Substitutions in a minibinder against ribosomal protein uL23

The surface this binder covered on uL23, a protein of the large ribosomal subunit in amniotes, combined a nonpolar patch of valine, proline, leucine and isoleucine with a charged, mostly acidic edge. The binder had 70 residues and met it with two helices.

Target sequence: MSQKKEDPSPTFRRPKTLLLRRQPKYPRKSAPRRNKLDHYAIIKFPLTTESAVKKIEDNITLVFIVDVKVNKHQIKQAVKKLYDIDVAKVNTLIRPDGEKKAYVRLAPDYDALDVANKIGII

Starting binder: SEERKMKKIRKIIRYLETVERIERKIREEEEFGRKYPEYAKYARQRIRHREDFIRAFMNRIEKLIREVLA

Co-folded model of the target and the binder:
Amino acid sequence: MSQKKEDPSPTFRRPKTLLLRRQPKYPRKSAPRRNKLDHYAIIKFPLTTESAVKKIEDNITLVFIVDVKVNKHQIKQAVKKLYDIDVAKVNTLIRPDGEKKAYVRLAPDYDALDVANKIGII
Amino acid sequence: SEERKMKKIRKIIRYLETVERIERKIREEEEFGRKYPEYAKYARQRIRHREDFIRAFMNRIEKLIREVLA
């Protein structure tokens, strides 16, 4: 008979962490507001070029400008967490202007225009 | 071929429907910015991005129309 793993004890290993309620100065009272603040720093904005539009339909691929310091794994996790979608693959390149472009390919069972509409980038 | 031409025509129609949907979202963002002036700059930014998308979709539509007529 297998034993269920016991839940770890409460994280009291960090006593006084609650006293450190430095209050991560986030604005809690704003409404209406965006509800997904943690990963917007990674994903800056979608590209709106004609070639980016073509990739949405032809390649099931969303194109974003992202923080130059992040890697593909961080981008994949940010997209999954922000938009609740399955990401098949992320490719990146750094543009001549120093910005990092991310090509986020979705699972093949998605309709990319519907996904773009659902997540609000169009 | 006729099959390729019809595929492009269906794509044109889908893109026009998408543009119409984006235009409705722009109207919603305009109303949001009027109702909540403290967030108006974020609404304007989203509107500008959506306007850029409309331009990109319309450019794709124009190219598809030329390909169908060629």

All structures and outcomes here came from computational assessment of the interface, with nothing measured at the bench. Each step made substitutions in the parent, meaning the best binder so far, and was compared with it.

1. Y39N changed a loop tyrosine that grazed target Ser30 and Ala31, and R60W replaced a second-helix arginine that lay against target Lys54 and formed a salt bridge with Glu50. The variant ranked far lower and had no reliable placement. Losing a positive charge beside the acidic edge may have hurt, though the two substitutions were not separated.

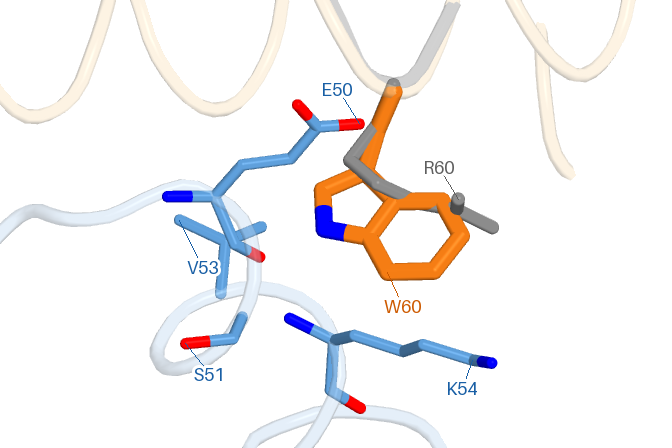
R60W near target Glu50, Val53 and Lys54, with the old side chain gray, the new one orange and target residues blue. Only one of the repeated predictions is pictured each time, with dashes for its possible hydrogen bonds; the description keeps to bonds found in a majority of the models.

2. F32L altered a first-helix residue with no lasting contact, and Y42I a second-helix residue that brushed target Arg34. The ranking was essentially unchanged. Leu32 just reached target Pro27 and Ile42 found no steady partner, suggesting that both positions were peripheral. The parent stayed.

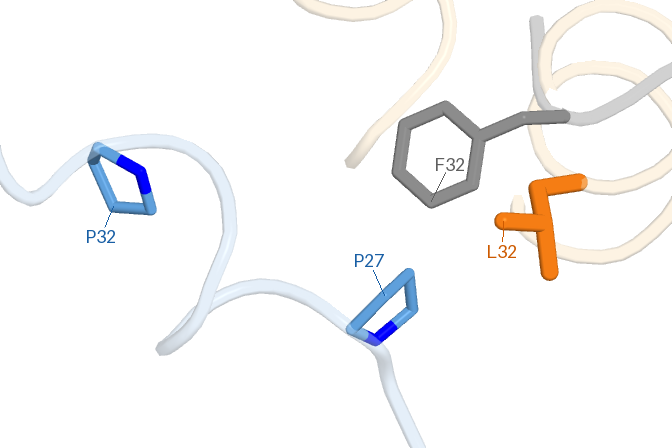
F32L beside target Pro27 and Pro32.

3. Y15I, R21K and F53Y came together. On the first helix, Tyr15 had rested on target Glu57 and Leu113, and Arg21 had hydrogen-bonded to target Asn117. On the second, Phe53 had covered target Pro46, Thr48, Val53 and Ile122. This set ranked lower. In a shifted pose, Lys21 paired with target Asp114 and Tyr53 hydrogen-bonded to the backbone of target Leu47, but Ile15 hardly reached target Glu57. The new polar contacts perhaps did not repay the lost packing.

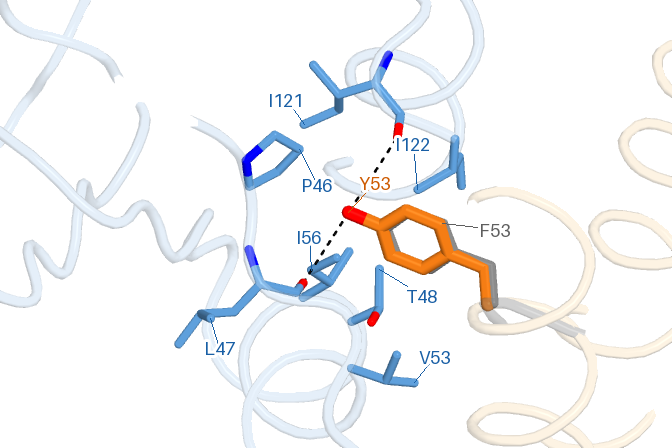
F53Y among target Pro46, Leu47, Thr48, Val53 and Ile122.

4. Y39L changed the loop residue near target Ser30 and Ala31, while A56H replaced a second-helix alanine that sat against target Val53. The result ranked far lower, with no dependable pose. Histidine may have been too bulky for a space that suited a methyl group.

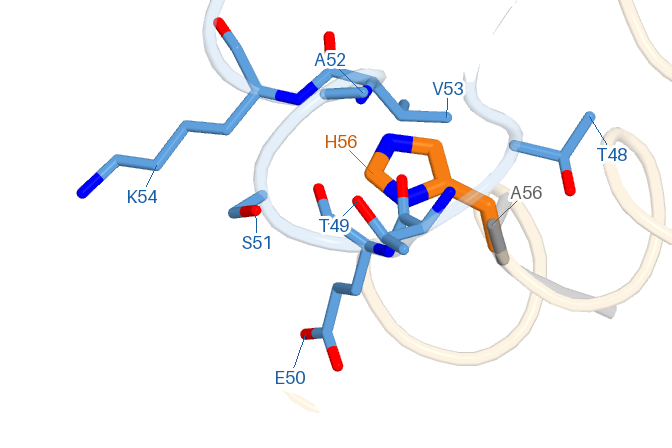
A56H near target Thr48, Thr49, Glu50 and Val53.

5. F53L, N59T and R60Y changed the ring on the nonpolar patch and two binder residues touching target Glu50. They ranked far lower, and the binder could not be placed with confidence. As in step 1, the Arg60 salt bridge was removed, a plausible but unisolated cause.

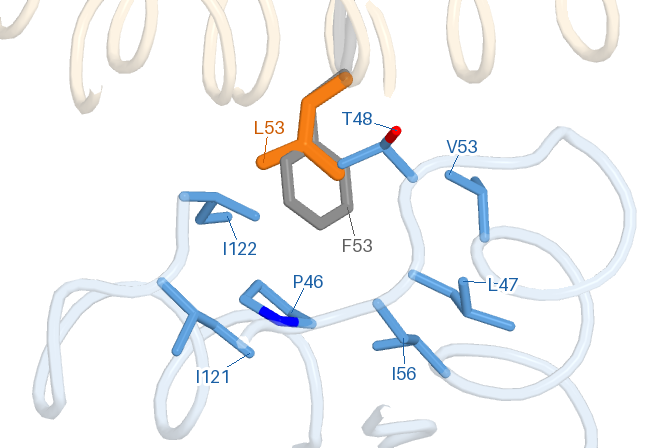
F53L facing target Pro46, Thr48, Val53 and Ile122.

6. A56M alone lengthened the side chain facing target Val53. It ranked far lower and gave no settled pose. The likeliest reading was that the helix lay too close to the target here to admit a long side chain, even a flexible, nonpolar one.

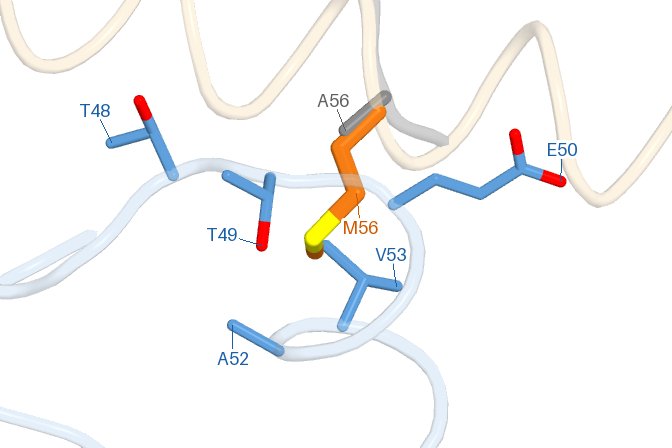
A56M beside target Thr48, Thr49, Glu50 and Val53.

7. I22L, A56L and F57I changed three nonpolar contacts: first-helix Ile22 on target Ile122, Ala56 on target Val53, and Phe57 on target Val53 and Leu113. The combination ranked far lower, with its position unresolved. Crowding at binder position 56 could have explained this, leaving the other two substitutions unjudged.

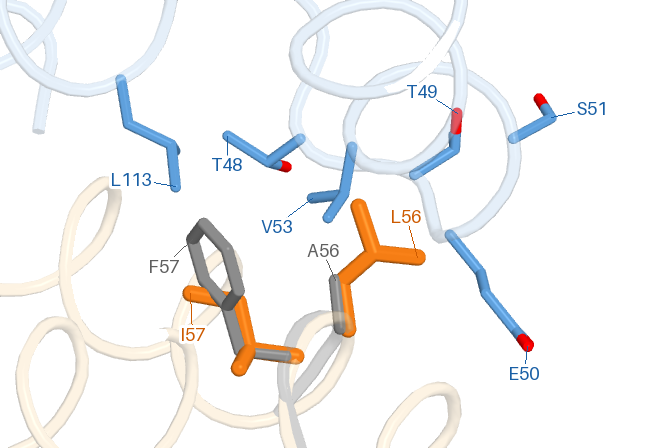
A56L and F57I with target Thr49, Val53 and Leu113.

8. N59S shortened a second-helix residue lying against target Glu50. It ranked about level with the parent and was not kept. The pose moved and Ser59 hydrogen-bonded to the same glutamate, apparently an even trade between small polar side chains.

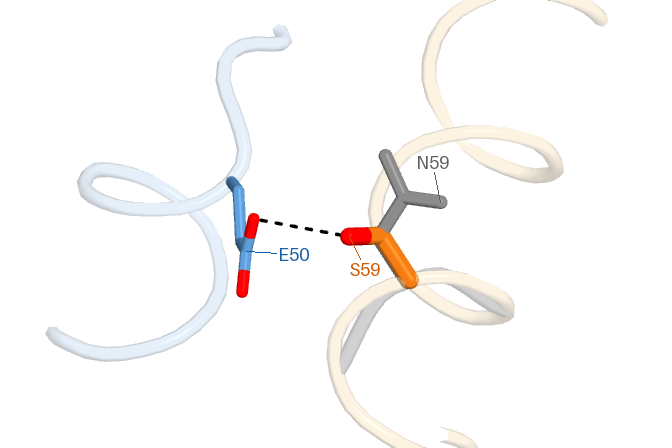
N59S next to target Glu50.

9. I22L and F53L were combined, changing two residues that met target Ile122 from different helices; Phe53 also covered target Pro46, Thr48 and Val53. The pair ranked higher and became the parent. Both leucines touched target Ile122, and Leu53 kept target Thr48. The binder shifted, bringing its Thr18 onto target Ile122 and its His49 into a hydrogen bond with the backbone of target Ile121, while two other backbone bonds were lost. The gain may have come from this reseating, and neither substitution could be credited alone.

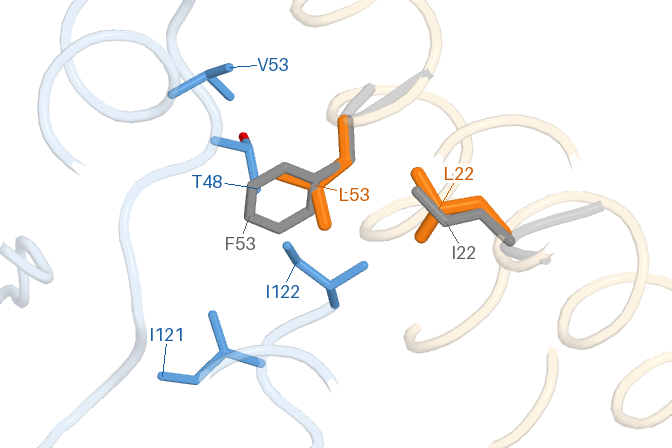
F53L and I22L around target Thr48, Val53, Ile121 and Ile122.

10. Y15E, Y36L and L53H replaced the tyrosine on target Glu57 and Leu113, a loop residue with no regular partner, and the leucine on target Thr48 and Ile122. This variant ranked far lower and lacked a trustworthy pose. Glu15 might have repelled target Glu57, and a polar His53 might have suited the nonpolar patch poorly.

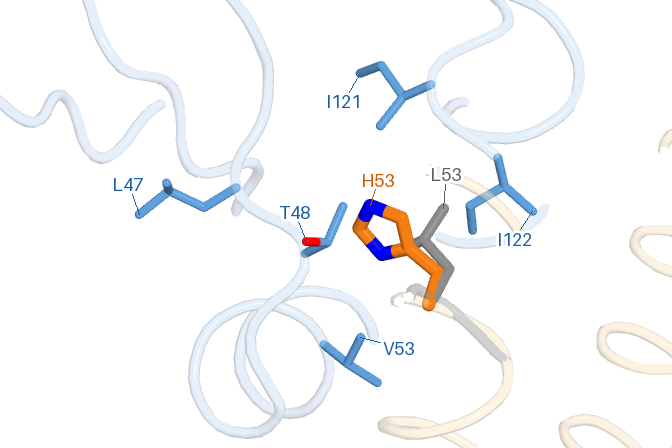
L53H near target Thr48, Val53 and Ile122.

11. H49F replaced the second-helix histidine that touched target Pro46 and Thr48 and bonded to the backbone of target Ile121. It ranked far lower, and no clear placement emerged. A phenylalanine side chain cannot make that hydrogen bond, on which this particular parent probably depended.

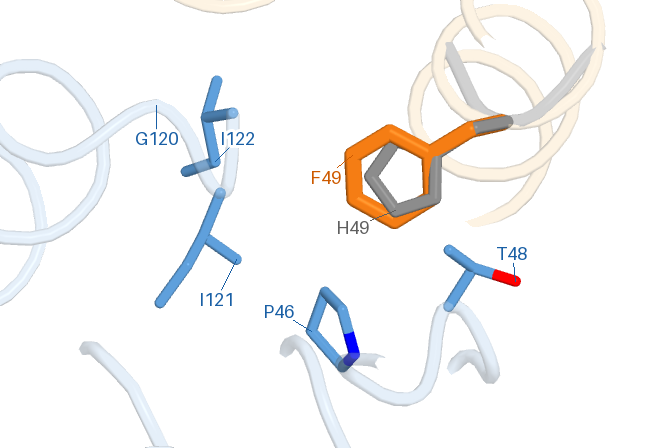
H49F with target Pro46, Thr48 and Ile121.

12. L22V trimmed one carbon from the residue against target Ile122. The design ranked far lower. Val22 still touched that isoleucine, though binder Ala56 lost contact with target Glu50. Valine's shorter reach or weaker helix preference may have mattered, but the contacts did not explain so large a drop.

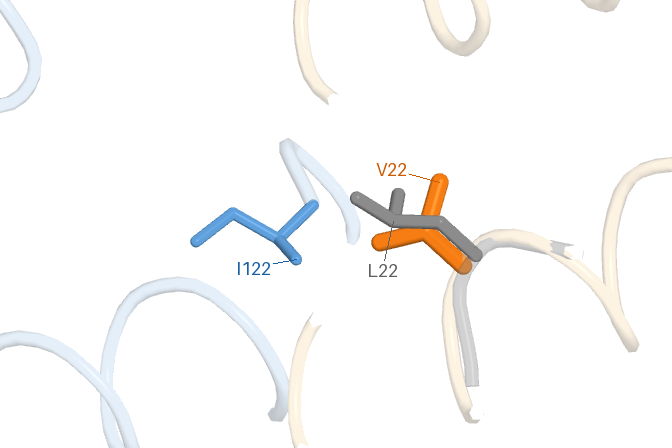
L22V facing target Ile122.

13. R10K changed a first-helix residue without a steady contact, Y15L the tyrosine on target Glu57 and Leu113, and H49G the histidine bonded to target Ile121. Together they ranked far lower, leaving the pose uncertain. Glycine was a reasonable suspect, since it removed the side chain at position 49 and tends to destabilize helices.

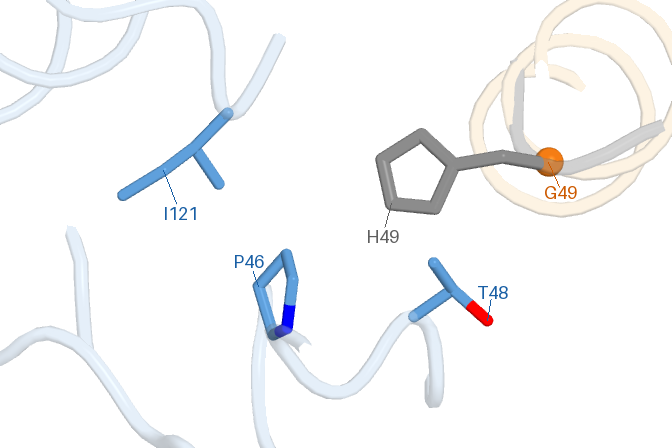
H49G near target Pro46, Thr48 and Ile121.

14. Y15L by itself removed the ring lying on target Glu57 and Leu113. It ranked lower. Leu15 kept only the glutamate contact, binder His49 came away from target Pro46, and binder Arg60 lost its salt bridge to target Glu50. In this parent, the tyrosine seemed to help hold the wider interface in position.

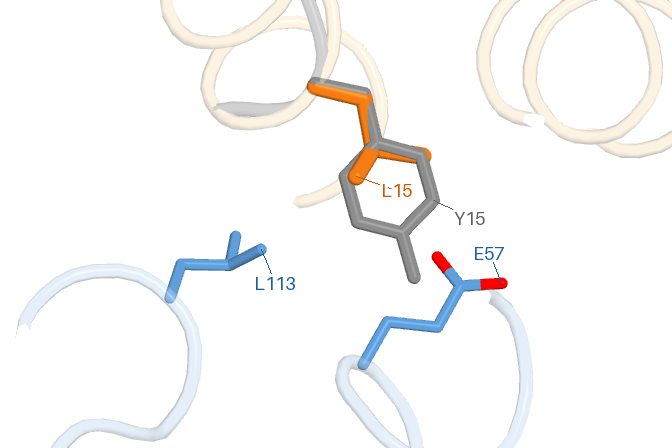
Y15L beside target Glu57 and Leu113.

15. K41E, H49F and L53W all fell on the second helix. Lys41 had no stable contact, His49 met target Pro46, Thr48 and Ile121, and Leu53 met target Thr48 and Ile122. The trio ranked higher and was carried forward. In a shifted pose, Trp53 spread over target Leu47, Thr48, Val53, Ile56 and Ile122 and hydrogen-bonded to the Ile121 backbone. Phe49 lay against target Leu18, Pro46, Thr48 and Ile121, while Glu41 remained free. Tryptophan appeared to take over the histidine's backbone bond, which would explain why H49F was tolerated here but not in step 11.

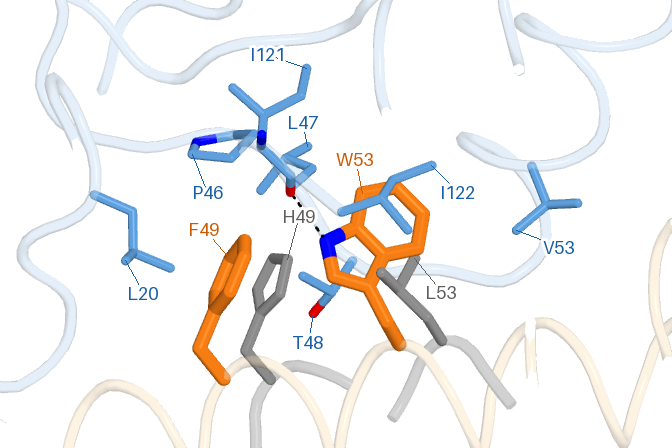
L53W and H49F among target Pro46, Leu47, Thr48, Val53, Ile121 and Ile122.

16. Y15L was applied to the new parent, where Tyr15 touched target Val53, Glu57 and Leu113 and hydrogen-bonded to the glutamate. This time it ranked higher and was kept. Leu15 only skimmed those residues, but the binder moved and its Arg60 settled against target Glu57. With Trp53 in place, a smaller residue at position 15 may have allowed better seating. Set beside step 14, this showed how a substitution's effect depended on its parent.

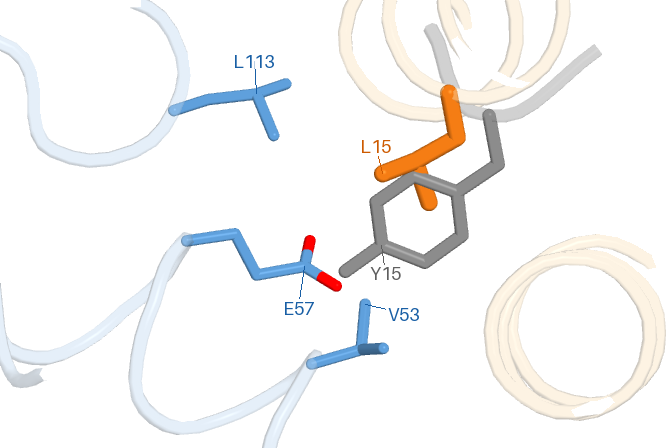
Y15L with target Val53, Glu57 and Leu113.

17. T18K, D52H and R60V replaced a threonine grazing target Leu113 and Ile122, an aspartate on target Thr48, and the arginine now salt-bridged to target Glu50, Glu57 and Asp58. The variant ranked far lower, without a credible pose. Valine could not supply those charge pairs, although placing lysine by the nonpolar patch may also have hurt.

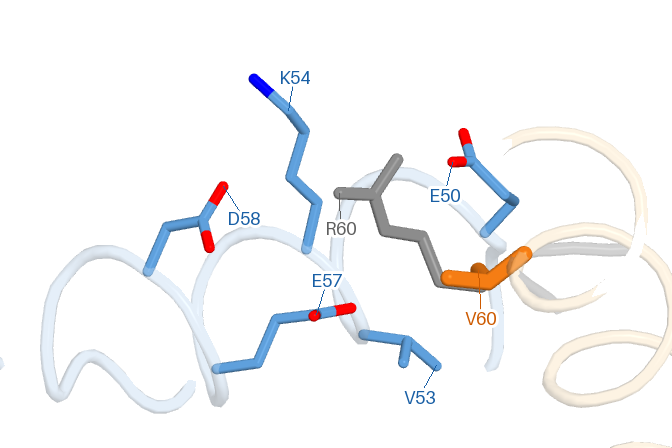
R60V facing target Glu50, Lys54, Glu57 and Asp58.

18. Y42W enlarged a ring that by now rested on target Pro24 and Tyr26. It ranked about the same, so the parent stood. The pose shifted and Trp42 met target Phe12 instead, seemingly exchanging one peripheral contact for another.

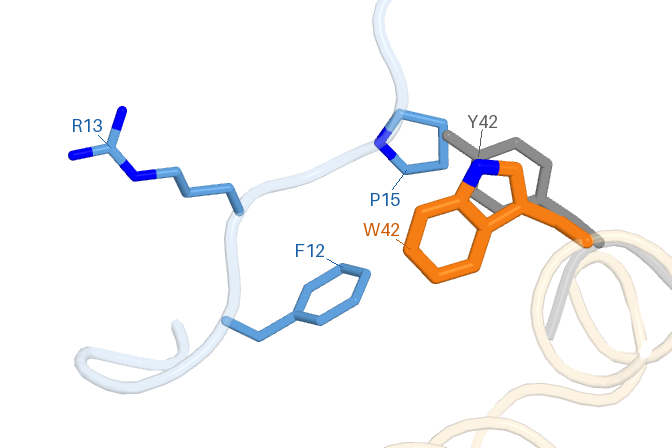
Y42W near target Phe12, Arg13 and Pro15.

The best design was the one from step 16. It carried Y15L, I22L, K41E, H49F and F53W, ranked far higher than the start, and had a confidently predicted interface.

Final binder: SEERKMKKIRKIIRLLETVERLERKIREEEEFGRKYPEYAEYARQRIRFREDWIRAFMNRIEKLIREVLA

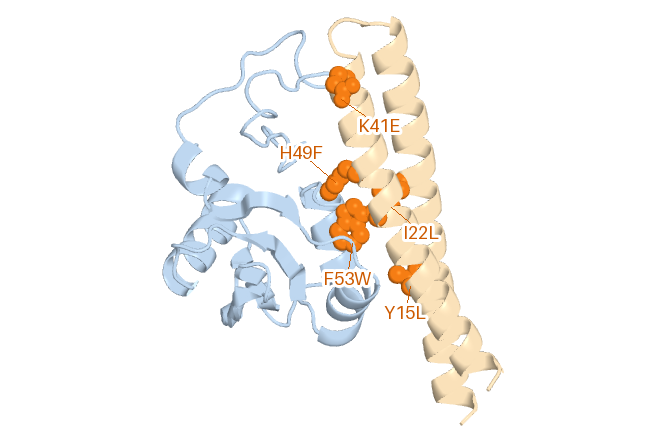
The final complex, with the target pale blue, the binder pale orange and side chains that differ from the start as orange spheres.

For this target, the predictions favored a nonpolar core containing a hydrogen bond to the backbone of target Ile121. Binder Trp53 supplied both packing and that bond, flanked by Phe49 on target Pro46 and Ile121, Phe57 on target Val53 and Leu113, and Leu22 on target Ile122. Leucine was preferred to tyrosine at binder position 15 only once that core was present. Along the acidic edge, the best design kept positive side chains: Arg60 for target Glu50, Glu57 and Asp58, supported by binder Lys11 and Lys63, and Arg14 for target Asp111 and Asp114.

The predictions disfavored enlarging binder Ala56, shortening Leu22 to valine, and removing His49 without another donor for the backbone bond. Every variant lacking Arg60 also ranked far lower, though always with other substitutions present. Binder positions 32, 42 and 59 tolerated the changes in steps 2, 8 and 18 without any clear gain.